User: What surface does this binder cover on its target, a yeast serine/threonine protein kinase?

Target: MSFLLDCFPCFSSQPELRINKSKFKILKLLGEGGFSYVYLVEASNGAHYALKKIRCPFGAESVKIAMTEVENYKEFHSPYIIRAIDSNIIQEDDGSKTVYILLPFFESSLQDIINSNVINDTKMDEVEVIRIFIGICRGLQNMHRHHISVNKHPTLTDLDSNNIDEGDEQDNLLLDNDDDDGESEIDTLPGLVNSGNNQGNDEDDDEFNDATELTSTIAYAHKDIKPSNVMLSKDGLPVLVDLGSCSKARVKAKTRSAAIAIQELAAEHCTLPYRAPELLDVKTGSKIDEKIDIWSLGCTLYALLYGCSPFEYEENENGASITLAISNGTLNFPKKGDLYSDELKSLIKMCIVIDPEERPSIEDVLSRALEVQSRIG

Starting binder: MTEEFRKMSREERRKLLERLREDARNPLAADVTDRLLELLDEGTDEEMKKILRVVKSYEEDNGGRIRPR

Predicted complex (target, then binder):
């Protein structure tokens, strides 16, 4: 009886949303792109979060792409990289799927600060710049040297019943497949079973073996490093966000078709003023790796100092084509009113190197940044 | 998009900036968009360059276009 009096269909646009066992009130739209939406939401206790909603209109394939993004938000354990709090997938009335990802809310991005500086003619001081830059470097270091635990120390006696050819990361070093996105599992290391951290025996001589746990390092790249993808925590810590393009970094363009596919994916997901030159015209036979993030990092530091990427600077000041400026590695600093030290500018210069093999690793950049920090402050 | 913004009438530019103000995610972004509206009214060429840099950042965040609500 009382249920019929509710007339709930009259409120088809409800502000409330449920993620697993938690209820949230939608407060406002923070962003929209393609089939994804980001909302500011409020939990029952008044806490604020970001909620990413991904519509999956193309069946299983769009669901797989969305779930890959969910897994990226769980992959990294670093204060400099965003982590999902929760996620859920629901089936809509029309049969399509929607993925929800609950994320921490960050109020400001580095882009917001840059925009304020541009419009108000203000500058961030060097001590703050280098602090933020080092934090970004630490986040990228975690991605570029991502440690995964290889459970090759299940005791051979108690875990062998599990199948688990998790794959063959070392076989992928052959660089011969068109489909390395298959997420090759941890390869055929001895002791194949994966049941978590099953340790089995404790009397092994750790001094002799040190084989109680093996780790493997796999390079992941963010693939869209730019100021709007660096958020600031309430404590001022830089946090890398938007892991939708994040994936294994190392790929070889074995065929013309593969080279075109890599180039088109970069054009869709990597923002042009921050895009490395090897992604503008991908050559058959070339190797693409995590060095693309190093280039974007240099562009991001330049933008923090001067308001835009170095290649937007060339377009604005000299009428240059952005793509040509990127291809040439054209890097000019403002001649008038530039208050920033040569040491800080040296960090930009080391990142913006055309040849990715000569471009430094994130470890080299971080080491140099720490030296610069010691000198300026 | 910079060229698209340059081609807009003054009224179209104002409406776009007012939508960005309504969509501002935080007080800093709100203050920036309020300042953009002031500069649009006073617009020297140098102030237009600042406006274009900021507007371009919104295009990059929204997949290459400024999205209306």

Model: It covers a target helix bearing Asn115, Val118 and Ile119, an acidic patch around Glu312 and Glu315, and nearby strands and loops. All structures and binding changes here are computed predictions, not observations.

User: What is the predicted effect of Leu36Ala?

Model: Positive. Binder residue 36, in helix 3, still touches target Ile119, but the pose shifts and binder Pro27 meets target Glu107. The smaller side chain may let the helix settle differently. This becomes the baseline.

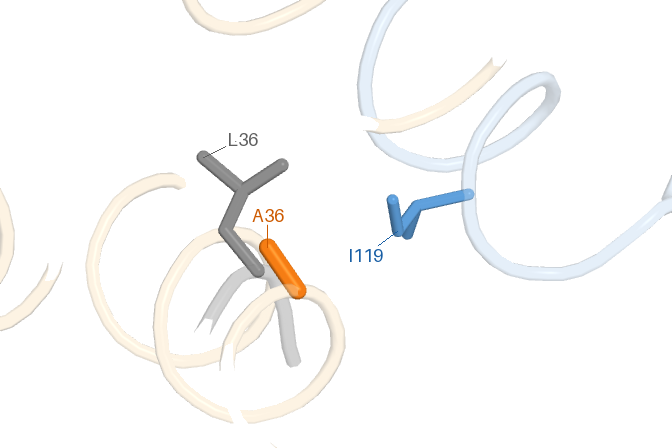
Leu36Ala beside target Ile119, with the old side chain gray, the new orange and the target blue. In every panel, a dashed line is a polar contact in that particular model; the description keeps to bonds found in a majority of the models.

User: I'm considering ordering Arg25Ile+Ala36Val+Arg67Glu. Is it predicted to bind better or worse than the baseline?

Model: Worse. In the binder's loop, Ile25 lies against target Lys28, Leu30 and Phe105 but lacks arginine's hydrogen bond to the Leu30 backbone. Binder Val36 keeps target Ile119, and binder Glu67 only grazes the target. The pose moves and binder Pro27 loses its contact. No single replacement can be blamed, and the baseline stays.

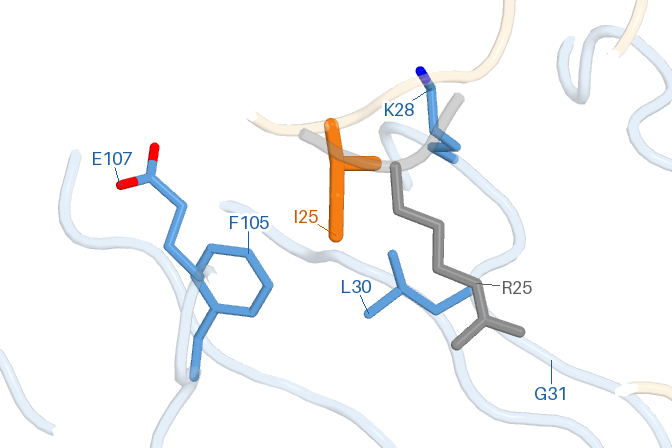
Arg25Ile with target Lys28, Leu30 and Phe105.

User: Does Arg53Ile+Lys56Arg+Glu60Asn undermine what the baseline does well?

Model: No, it is predicted to build on it, and becomes the baseline. Along binder helix 4, Ile53 keeps the contact with target Val118, while Arg56 retains salt bridges to target Glu312 and Glu315 and adds packing against Glu312. Binder Glu60 sat near that same negative charge; Asn60 instead hydrogen-bonds to it and, through a backbone bond, to target Lys226. Relieving repulsion plausibly helps, though the credit is shared.

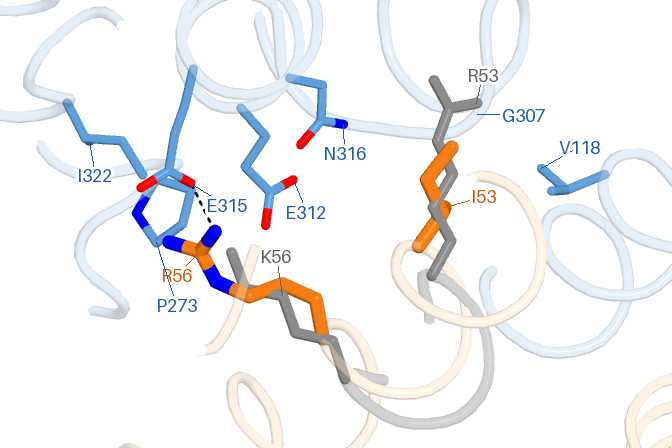
Arg53Ile and Lys56Arg with target Val118, Glu312 and Glu315.

User: If the baseline acquires Met1Asn+Leu28Thr+Leu39Tyr, which way would predicted binding move?

Model: Probably nowhere, so the baseline stays. Binder residue 1 has no lasting contact either way. In helix 3, Thr28 keeps target Asp112 but loses Ile113 and Ser116, while binder Tyr39 adds a hydrogen bond to the target's Ile119 backbone. These changes may cancel, or each may matter little.

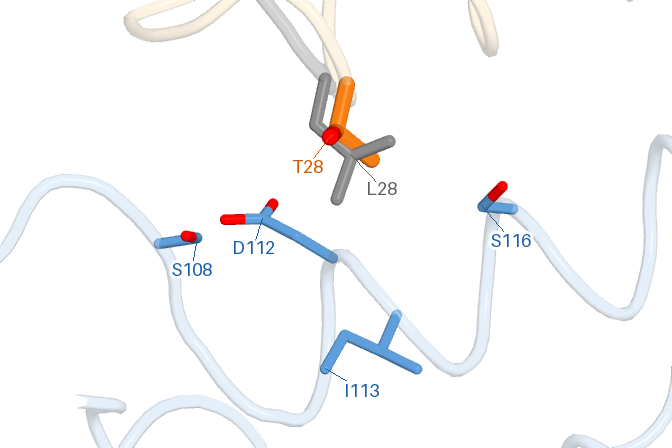
Leu28Thr with target Asp112, Ile113 and Ser116.

User: Up, down or flat: how does Arg35Thr+Ile53Val affect predicted binding?

Model: Down, and neither is kept. Binder Thr35 still touches target Ile119, and binder Val53 still touches target Val118. Shorter side chains may cover these greasy residues less fully, but the contacts alone don't explain the drop.

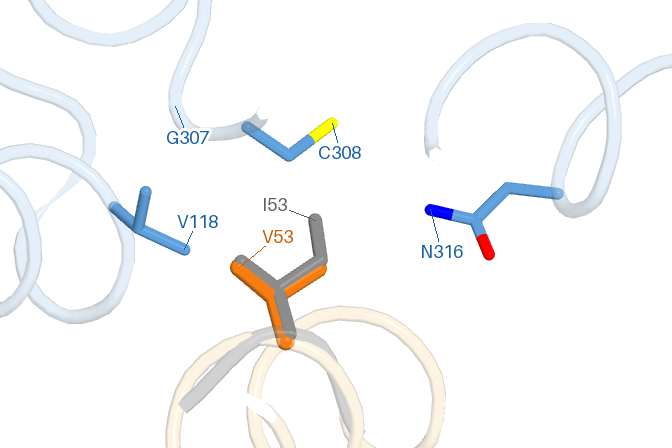
Ile53Val with target Val118 and Cys308.

User: Predict the consequence of Met1Asn+Ile53Trp for target engagement.

Model: Probably much weaker engagement; the baseline stands. Binder Trp53 reaches beyond target Val118 to Cys308, Glu312 and Asn316, but binder Asn60 loses target Pro273 and binder Asp61 loses a salt bridge to target Lys226. Since Met1Asn also appears in a neutral design, the bulky ring is the likelier cause, perhaps by displacing helix 4.

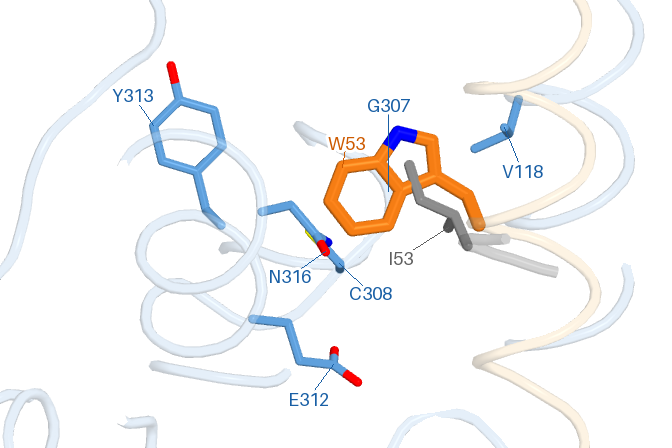
Ile53Trp with target Val118, Cys308, Glu312 and Asn316.

User: What does the prediction make of Leu28Ile?

Model: Neutral, and it is not carried forward. Like threonine, binder Ile28 holds target Asp112 and gives up Ile113 and Ser116, suggesting those two contacts contribute little.

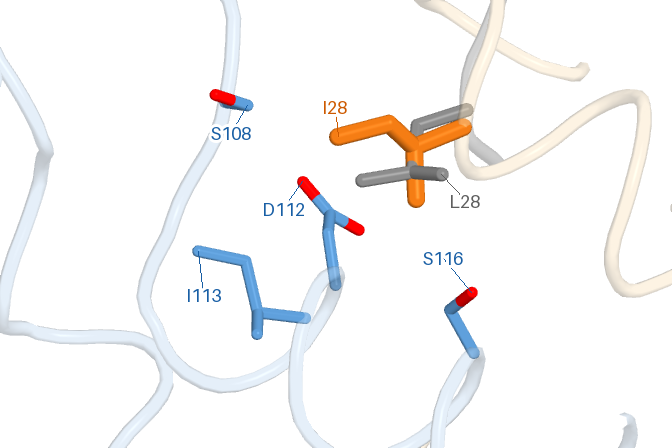
Leu28Ile with target Asp112, Ile113 and Ser116.

User: Would Asn26Leu+Ile53Gln+Asn60Gly be a better or worse order than the baseline?

Model: Far worse, by prediction, so the baseline holds. Binder Leu26 rests against target Phe105 and Glu107 but cannot make asparagine's hydrogen bonds to Asp112 and the Glu107 backbone. Binder Gln53 keeps target Val118 and bonds to the Gly307 backbone, while binder Gly60 loses all steady contact and may loosen its helix. The pose shifts, and any of the three could contribute.

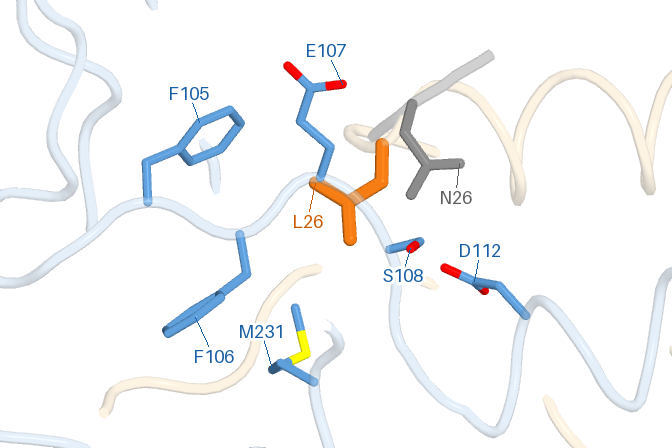
Asn26Leu with target Phe105, Glu107 and Asp112.

User: Does Arg13Lys undercut the baseline?

Model: No, predicted binding keeps pace, and the baseline is unchanged. This binder position in helix 2 stays positively charged and has no lasting target contact with either residue.

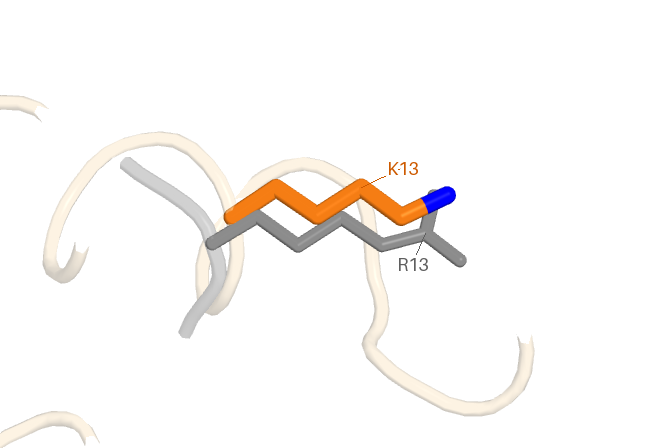
Arg13Lys, with no target residue close enough to draw.

User: Suppose the baseline takes on Asn60Phe. Where would binding go?

Model: It is expected to stay flat, so Asn60 remains. Binder Phe60 gives up target Lys226, Thr271, Pro273 and Glu312, and binder Asp61 loses its bonds to target Lys226 and Ser228. New contacts, including a hydrogen bond from binder Arg56 to target Asn316, may compensate. Asparagine's particular bonds thus seem dispensable.

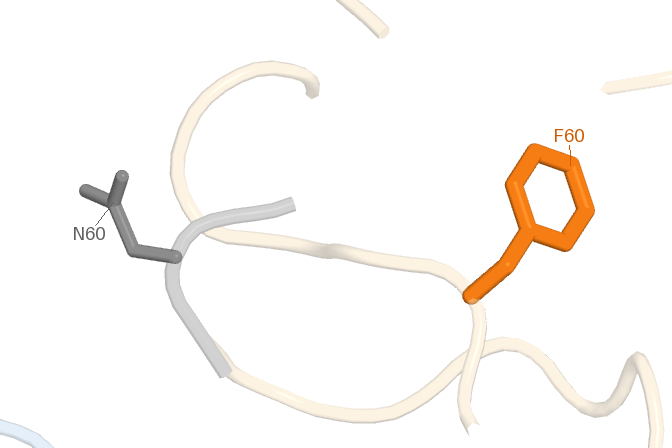
Asn60Phe, with the old binder laid onto the new pose and no target residue close enough to draw.

User: Is predicted binding up, down or flat with Asn26Thr+Ser57Gln?

Model: Sharply down, and both are dropped. Binder Thr26 still bonds to target Asp112 but no longer to the Glu107 backbone. In helix 4, binder Gln57 touches target Gln111 and Asn115 but lacks serine's hydrogen bond to Asn115. Both sites may need a precise polar fit, though this design cannot separate them.

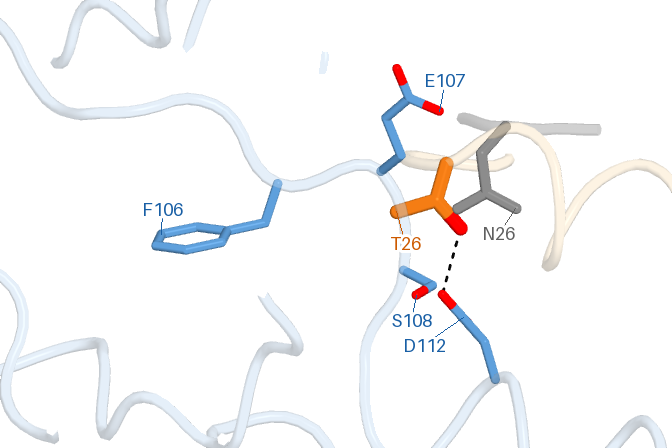
Asn26Thr with target Glu107, Ser108 and Asp112.

User: What follows for engagement from Leu39Val+Arg56His?

Model: Predicted engagement weakens, leaving the baseline in place. Binder Val39 no longer reaches target Ile119. Binder His56, shorter and mostly uncharged, hydrogen-bonds to target Glu312 but forfeits the salt bridges to it and Glu315. Either loss could matter.

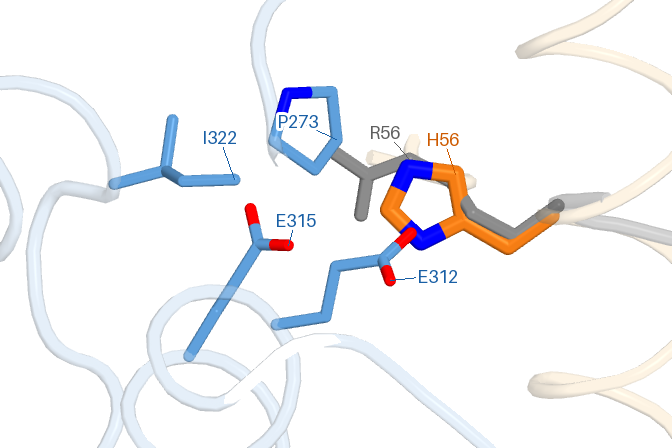
Arg56His with target Glu312 and Glu315.

User: What effect is expected from Leu16Phe+Glu47Ser?

Model: Positive, making this the baseline. Neither binder position, in helices 2 and 4 respectively, touches the target steadily before or after, and binder Asp61 even loses its salt bridge to target Lys226. The contacts don't explain the gain; an effect on the binder's own fold is possible.

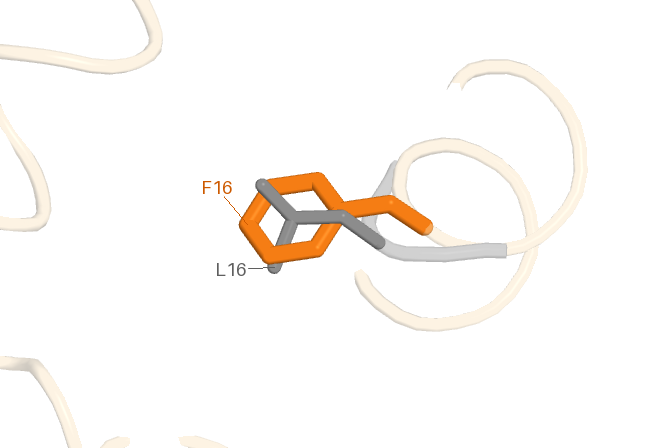
Leu16Phe, with no target residue close enough to draw.

User: If I order Ala24Gly+Leu39Met+Arg56Asp, should I expect better or worse binding?

Model: Much worse in the prediction, so the baseline stays. Binder Gly24 loses a faint contact with target Lys28, and binder Met39 keeps target Ile119. Binder Asp56 faces target Glu312 and Glu315 with a like charge, turning salt bridges into repulsion. That is the likeliest cause, though it isn't isolated. The pose also shifts, and binder Asn26 leaves target Glu107.

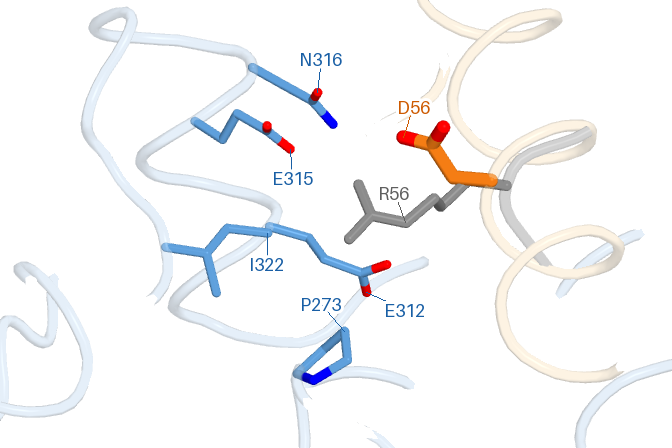
Arg56Asp with target Glu312 and Glu315.

User: Does Val32Leu+Arg35Ile+Arg56Tyr undermine the baseline?

Model: Yes, predicted binding falls steeply, and none is kept. In the baseline, binder Val32 sits against target Asn115, Ser116 and Ile119, and binder Arg35 against Ile119. Leucine might crowd that site, and binder Tyr56 has no positive charge for the target's glutamates. This design yields no reliable pose, so its contacts are unknown and these reasons are tentative.

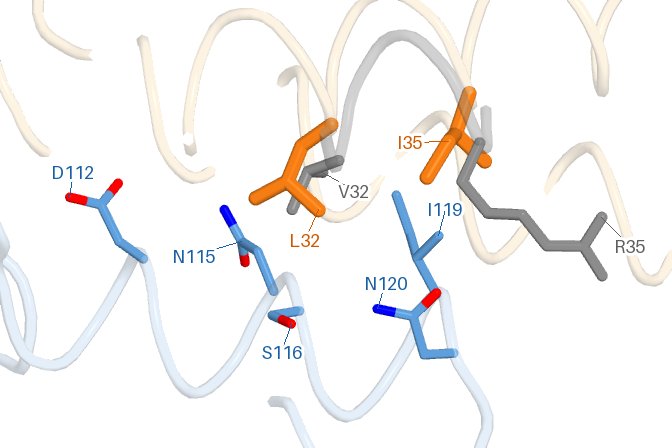
Val32Leu and Arg35Ile with target Asn115, Ser116 and Ile119.

User: Which design comes out best, and what does this target want?

Model: The best carries Leu16Phe+Leu36Ala+Glu47Ser+Arg53Ile+Lys56Arg+Glu60Asn. It is predicted to bind far better than the start, with a confidently modelled interface.

Final binder: MTEEFRKMSREERRKFLERLREDARNPLAADVTDRALELLDEGTDESMKKILIVVRSYENDNGGRIRPR

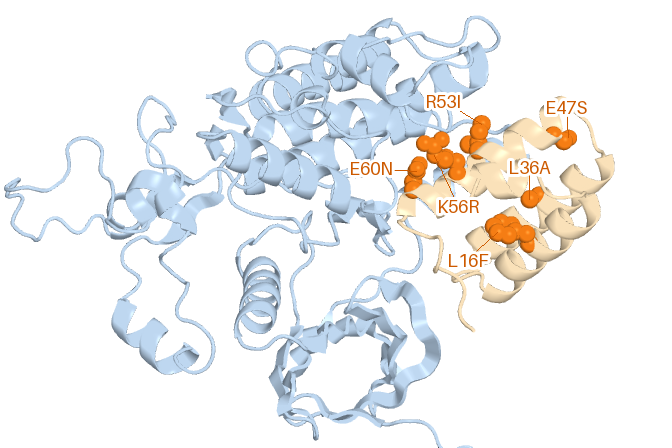
The whole final complex, with the target pale blue, the binder pale orange and side chains that differ from the start as orange spheres.

The predictions favor covering target Ile119 with binder Val32, Arg35 and a residue at least leucine-sized at 39, beside a small Ala36. Target Val118 appears to suit a medium hydrophobic side chain, binder Ile53. Target Glu312 and Glu315 favor a long positive side chain at binder 56 and an uncharged one at 60. Binder Asn26 and Ser57 appear worth keeping for their hydrogen bonds to target Glu107, Asp112 and Asn115. Binder positions 13 and 28 tolerate conservative replacements.

The predictions argue against acids facing the target's glutamates, great bulk at binder 53, and trading hydrogen bonds for extra packing. Most of these preferences come from combined replacements, so they remain inferences.